# A minibinder interface on a bacterial PIN domain

The starting design is a helical minibinder of 66 residues that lays its second and third helices, and the loop between them, against a bacterial PIN domain-containing protein.

Target: MKYVIDTHALIWFLEGNSRLGANANAILSNPDSQLVIPAITLAEAVWIVERGRTSIPSAKDLFSAVEADPRVLIYPLDKDVIEITMSLSAINEMHDRQITATAIVLASKGEIVQLLTCDRNITASALVPVIW

Starting design: MSEELKREVAELDREMLAVIAASGGEIRRKAEEYLSFLRWAARNLSDNFVKVSIVVLRRLLKRLTQ

This is the structural model for those sequences.
């Protein structure tokens, strides 16, 4: 099973923030988990860290932590992902569409996928299984 | 950081230093990268990330030295 990571899940795990859901924390803490980080998740995390609103020292350090983790696949914003976002009108925010579309693309390739998110709009859409 | 986690970090730190001292070339370079990452993560990131990183880094170090 592969777990697609939203922006808050990534940040809160690295920070040790208690707002991270218990199941999401257990998954992210498991050395055998298969993790997928959409390119938009990483881009948002970099931007949030650059604003100085996290305990993570620098965006370079965030990027290095993600790159060093062999459990992680960074998934590109490619044509297949973009094409899926065009059918996700139920999700208003473009970032959430790209994250959800990444999960849908992986599932279309035969992967068993869950999204690590607490986002109510993604959850309510029921487009992809979620866990928190 | 718990005393147990501090001890686990220190133990892996020493193992990586031993590999660096005994090796050259790519093995030495990779072990230096792992050590730098371990020290940075232990200083800056959550205990749960450090715990999972120790497991992952031990696996990487074992593969590097086989």
């Amino acid at each position: 099973m592969k777990y697609v990571i939203d922006t808050h899940a990534l940040i809160w795990f690295l920070e040790g923030n208690s707002r991270l859901g218990a199941n999401a924390n257990a998954i992210l803490s498991n050395p055998d988990s298969q993790l997928v980080i959409p390119a938009i998740t990483l881009a948002e995390a970099v931007w949030i860290v650059e604003r100085g609103r996290t305990s993570i020292p620098s965006a370079k350090d965030l990027f290095s932590a993600v790159e060093a983790d062999p459990r992680v696949l960074i998934y590109p914003l490619d044509k297949d992902v973009i094409e899926i976002t065009m059918s996700l009108s139920a999700i208003n925010e473009m970032h959430d569409r790209q994250i959800t579309a990444t999960a849908i693309v992986l599932a279309s390739k035969g992967e068993i996928v869950q999204l690590l998110t607490c986002d109510r709009n993604i959850t309510a859409s029921a487009l992809v299984p979620v866990i928190w | 950081m718990s005393e147990e986690l501090k001890r686990e970090v220190a133990e892996l730190d020493r193992e990586m230093l031993a590999v660096i001292a005994a090796s050259g070339g790519e093995i030495r370079r990779k072990a230096e990268e792992y050590l730098s990452f371990l020290r940075w993560a232990a200083r800056n990131l959550s205990d749960n990330f450090v715990k999972v990183s120790i497991v992952v880094l031990r696996r990487l170090l074992k593969r590097l030295t086989q």

All structures and outcomes here come from predictions of the interface, not from measurements.

On binder helix 2, F37 rests on target A65, W40 on target D61, and N44 on target P57. In the loop, L45 touches target L14 and I56, while S46 hydrogen-bonds to the target backbone. Helix 3 runs from N48 and F49, beside target N25, F13 and L14, through V52, V55 and V56, around target P31 and P70, to a salt bridge between R59 and target D32.

Each candidate makes one change to the parent, the best design so far, and is compared with it.

## The loop and helix 3

The first change is L45→F, at the loop leucine that touches target L14 and I56. The prediction is that it may render the binder far more potent at binding. The ring keeps target L14, gives up I56 and reaches D61 and A65, probably filling the space more completely. Nearby, binder W40 gains target S64, and binder F49 takes over from F37 on target A65. F45 is carried forward.

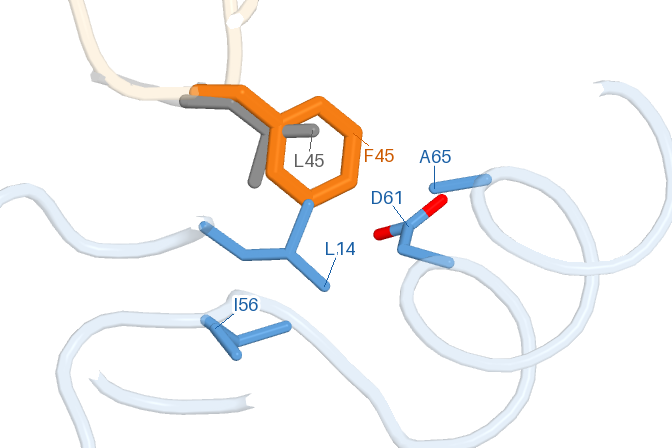
L45→F beside target L14, I56, D61 and A65, with the old side chain gray, the new one orange and the target's residues blue. Only one of the repeated predictions is pictured each time, with dashes for its possible hydrogen bonds; only those that persist from model to model count as bonds in the text.

On helix 3, V56→L replaces a valine that touches only target P70. This makes predicted binding much stronger. The leucine spans target P31, P70 and R71, so its extra length seems to reach nonpolar surface that valine leaves uncovered. L56 joins the parent.

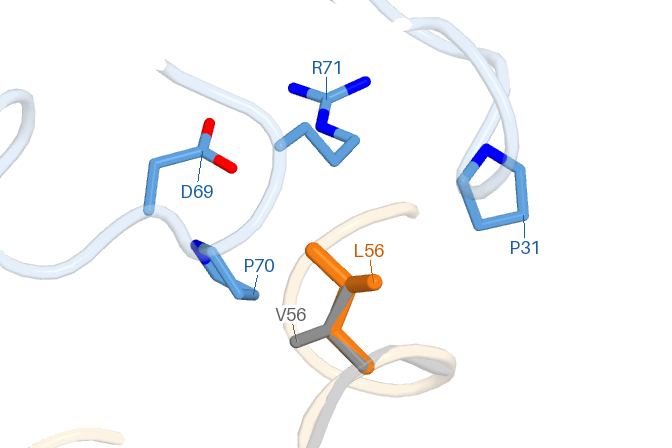
V56→L with target P31, D69, P70 and R71.

F45→I puts a branched aliphatic side chain in place of the ring lying on target L14, D61 and A65. From what the model says, this likely diminishes binding greatly. No reliable placement of the binder emerges, so there are no contacts to read, but hydrophobicity alone appears insufficient here. The parent keeps F45.

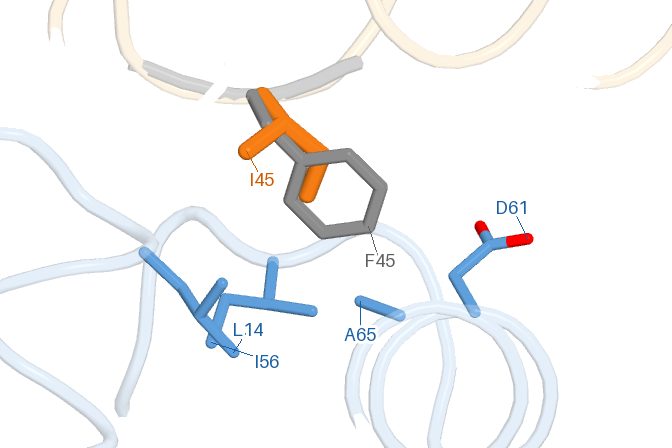
F45→I with target L14, I56, D61 and A65.

S46→V alters the loop serine, which hydrogen-bonds to the backbone of target F13 and pairs its own backbone with that of target L14. Predicted affinity turns out far lower, and S46 stays. The complex can no longer be modelled with confidence. Valine has no hydroxyl to offer, and its branching may also disturb the loop's shape.

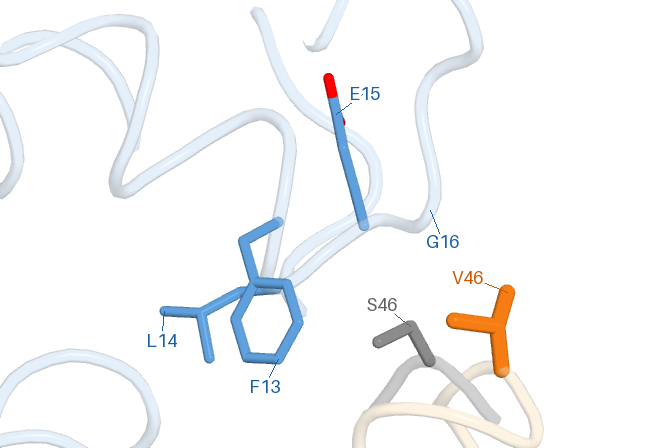
S46→V beside target F13, L14, E15 and G16.

## Around target D61

Consider W40→M on helix 2, where the tryptophan hydrogen-bonds to target D61 and lies across D61, S64 and A65. In the model, this tends to improve binding. Methionine keeps only the packing against D61, but binder F37 regains target A65 and binder F45 picks up target I56. A slimmer side chain may let its neighbours settle, outweighing the lost hydrogen bond. M40 is carried forward.

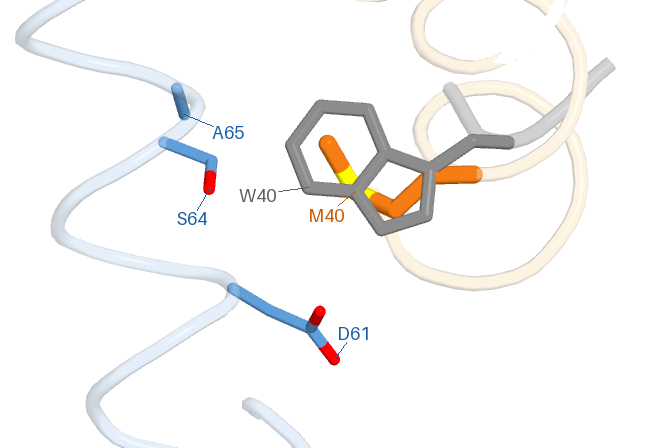
W40→M with target D61, S64 and A65.

F45→K puts a positive charge where the ring now meets target L14, I56, D61 and A65. Computed binding is far lower, and the change is dropped. The lysine only grazes target E15, binder S46 loses its backbone bond to target L14, and binder N44 leaves target P57. A new salt bridge from binder R43 to target D61 apparently cannot make up for the vacated patch.

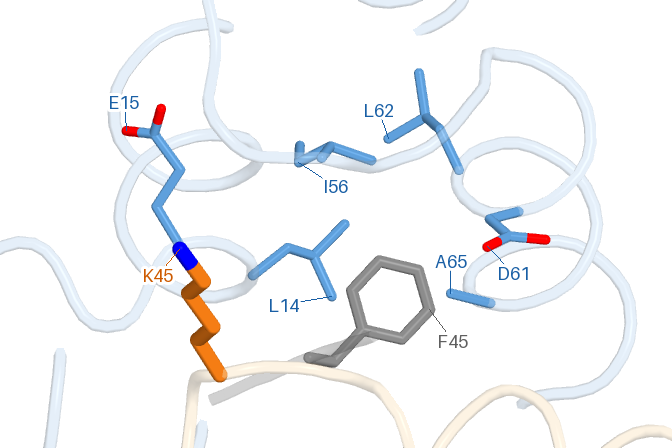
F45→K among target L14, E15, I56, D61 and A65.

## The patch at target F13 and L14

N48→V replaces a helix 3 asparagine that leans on target F13 and hydrogen-bonds to target N25. As modelled, it may leave the binder much less potent than the parent, which keeps N48. Valine still touches F13, but the hydrogen bond is gone and binder V52 slips off target R71. The amide is probably what matters here.

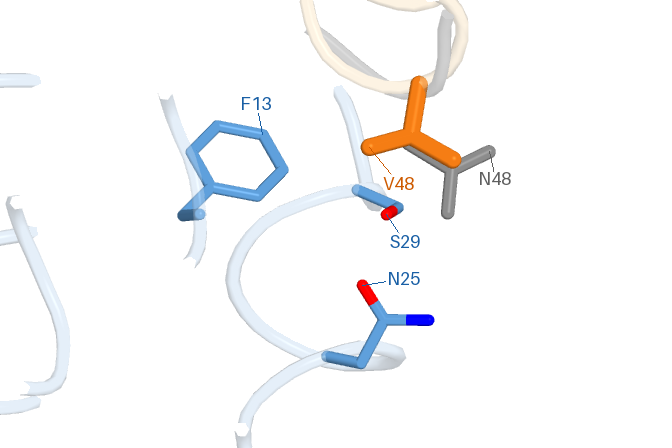
N48→V with target F13, N25 and S29.

Next door, F49→W enlarges a ring that sits against target F13, L14 and A65. It makes predicted binding much weaker and is set aside. Tryptophan retains those partners and adds target D69, so the contacts do not explain the loss; the indole may simply be too bulky.

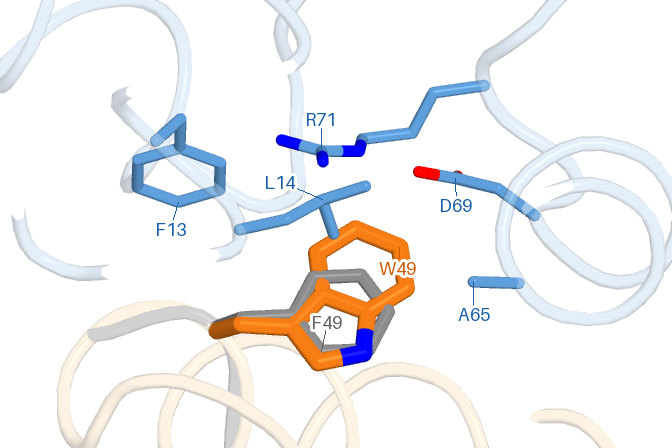
F49→W with target F13, L14, A65, D69 and R71.

Back in the loop, F45→H offers a smaller, more polar ring to the phenylalanine's partners, target L14, I56, D61 and A65. The model suggests that this likely cuts binding sharply, so F45 remains. Histidine holds D61 and A65 but loses L14 and I56, which suggests that covering these hydrophobic side chains is much of the phenylalanine's job.

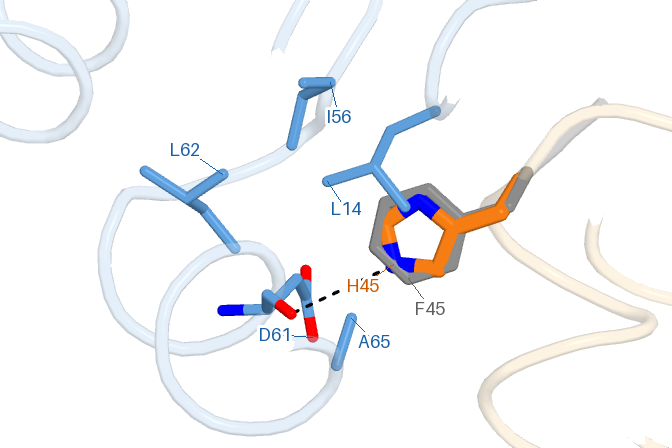
F45→H among target L14, I56, D61, L62 and A65.

F49→G removes the side chain that meets target F13, L14 and A65. Modelled affinity comes out far lower, and the parent is unchanged. The binder finds no dependable pose. Glycine offers no side-chain packing and is a poor helix former, and either could be responsible.

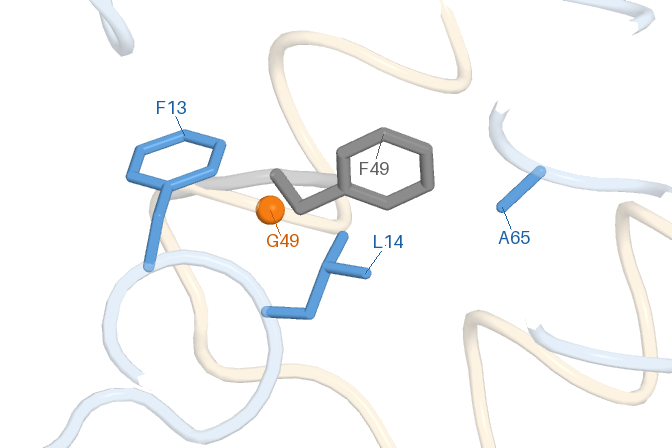
F49→G with target F13, L14 and A65.

Now take F49→M, a flexible chain in place of the same ring on target F13, L14 and A65. It tends to leave predicted binding about where it was, and is not adopted. Methionine keeps F13 and L14, while binder F37, V52 and L60 gain target S64, F13 and P70, respectively. These gains may offset its loss of A65 and the contacts that lapse between binder F45 and target I56, and binder V52 and target R71.

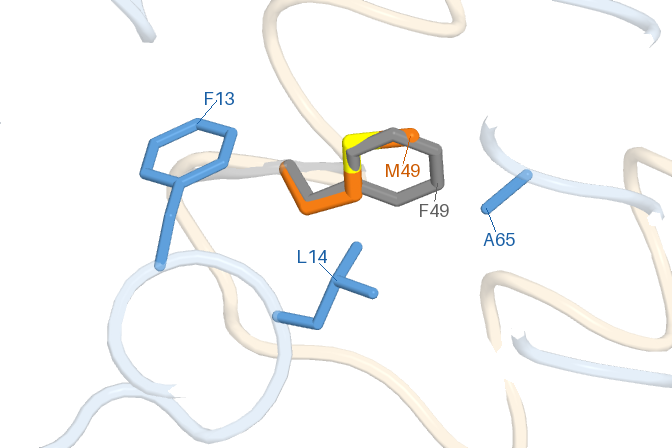
F49→M with target F13, L14 and A65.

F45→D brings a short acidic side chain to the ring's site against target L14, I56, D61 and A65. For this candidate, computed binding is much lower, and F45 stays. No trustworthy complex results. A carboxylate would plausibly be costly to bury here and would be repelled by target D61.

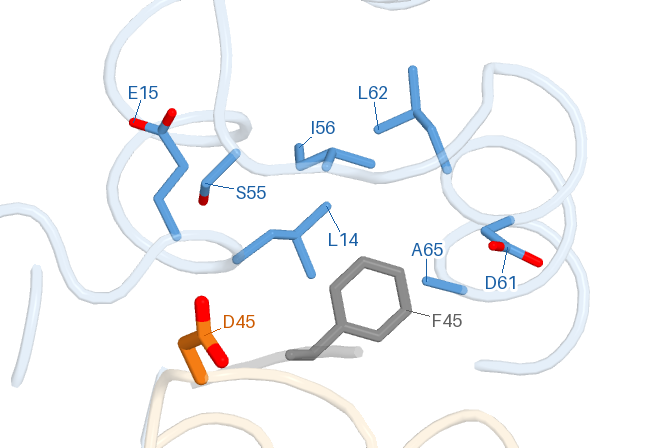
F45→D laid onto the parent's pose, with target L14, I56, D61 and A65 among the residues drawn.

## Along helix 3 and back to the loop

V52→L lengthens a valine nestled among target S29, P31 and R71. By prediction, it may render the binder less potent, so V52 is kept. Leucine trades target S29 for F13, and binder N48 loses its own contact with F13. The longer side chain seems to intrude on its neighbour.

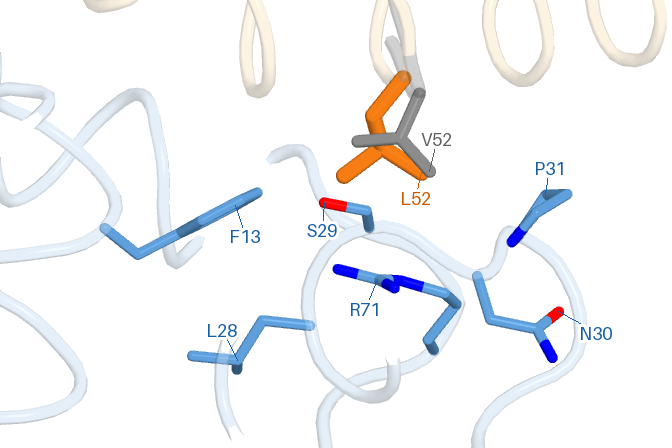
V52→L with target F13, S29, P31 and R71.

F49→S substitutes a small polar residue for the ring on target F13, L14 and A65. It makes predicted binding essentially no different, and the parent retains F49. Serine still touches F13 and L14. As with methionine, binder V52 moves from target R71 to F13, and binder F37 gains target S64. Such repacking may make the ring dispensable, hinting that glycine's problem lies in the backbone.

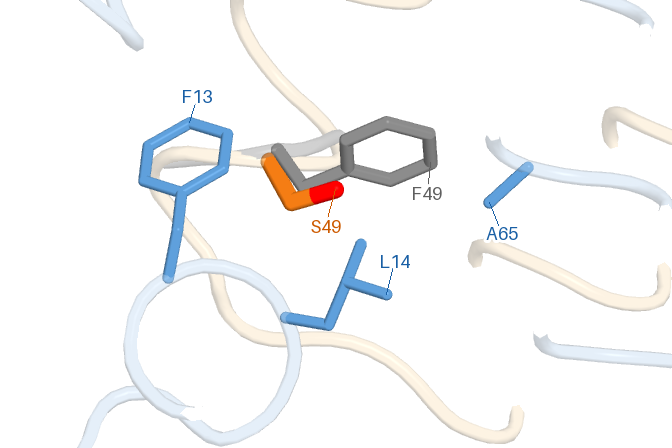
F49→S with target F13, L14 and A65.

F45→R places a long cationic side chain where phenylalanine contacts target L14, I56, D61 and A65. According to the model, this likely weakens binding severely, and it is not kept. The binder's position becomes uncertain. Although arginine could in principle pair with target D61, the site appears to need a nonpolar ring.

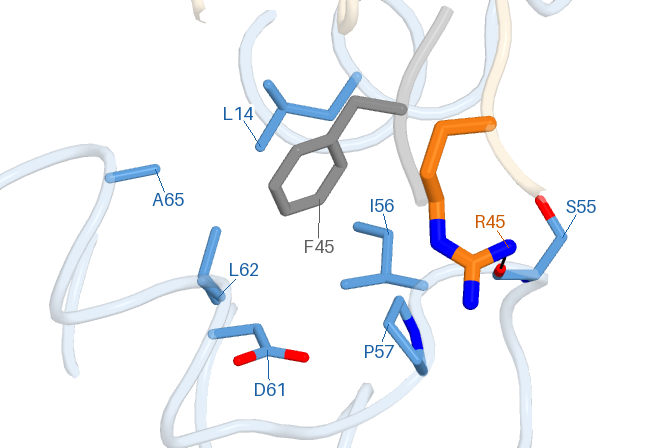
F45→R among target L14, I56, P57, D61 and A65.

V52→Q introduces an amide where valine meets target S29, P31 and R71. Predicted affinity turns out much lower, and V52 stays. Glutamine keeps those partners and even adds a hydrogen bond to R71, so the contacts alone do not account for the drop. Together with the leucine result, it suggests a tight site, perhaps with an added cost for burying a polar group.

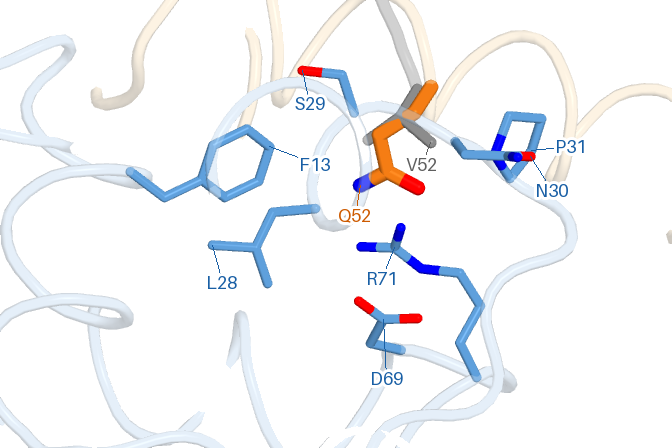
V52→Q with target F13, S29, P31, D69 and R71.

## The N-terminus and helix 2

Consider S2→D, near the binder's N-terminus, where the serine has no lasting contact with the target. It tends to leave modelled binding alone and is not carried forward. The aspartate also stays clear of the target, which is presumably why it matters so little.

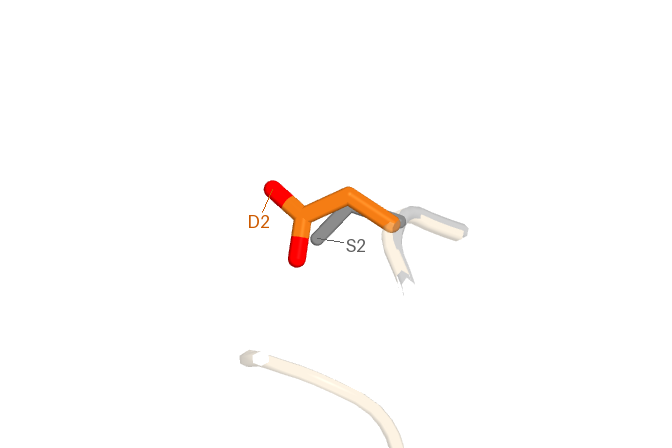
S2→D, with no target residue close enough to be drawn.

N44→M changes the asparagine at the end of helix 2 that rests on target P57. Predicted binding is lower, so N44 remains. Methionine keeps P57 and adds target D61, leaving no obvious cause in the contacts. A short polar side chain may better suit this spot beside a charged residue.

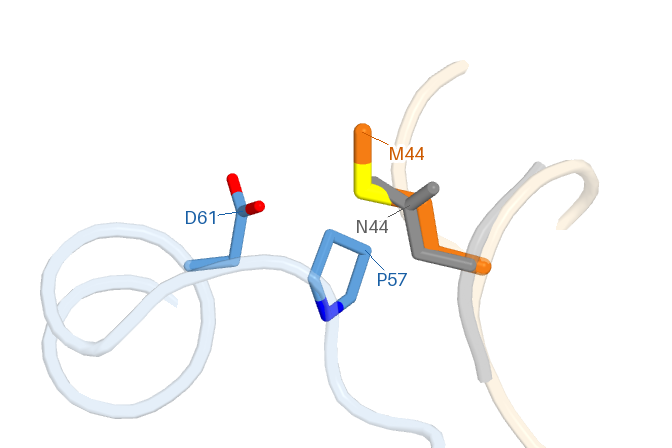
N44→M with target P57 and D61.

## The whole interface

The best design overall carries L45→F, V56→L and W40→M. Its interface is modelled with confidence, and it is predicted to bind far better than the start.

Final design: MSEELKREVAELDREMLAVIAASGGEIRRKAEEYLSFLRMAARNFSDNFVKVSIVLLRRLLKRLTQ

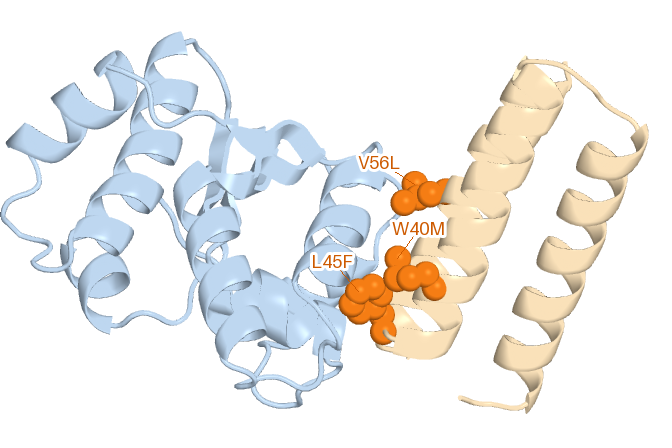
The final complex, with the target pale blue, the binder pale orange and the side chains that differ from the start as orange spheres.

The predictions favor phenylalanine at binder position 45, covering target L14, I56, D61 and A65, and leucine at 56, spanning target P31, P70 and R71. Between them, they favor the hydrogen bonds of binder S46 and N48, to the target's backbone and N25, and a compact valine at 52. On helix 2 they prefer methionine to tryptophan at 40, and asparagine to methionine at 44. Position 49 is more tolerant, accepting phenylalanine, methionine or serine. Binder F37, V55 and R59 also contact the target, but their preferences are untested.

The predictions argue against charged residues, histidine, leucine or isoleucine at 45, valine at 46 or 48, tryptophan or glycine at 49, and longer side chains at 52. Extra contacts alone are a poor guide on this surface, where the favored side chains appear to be those that fit without crowding their neighbours.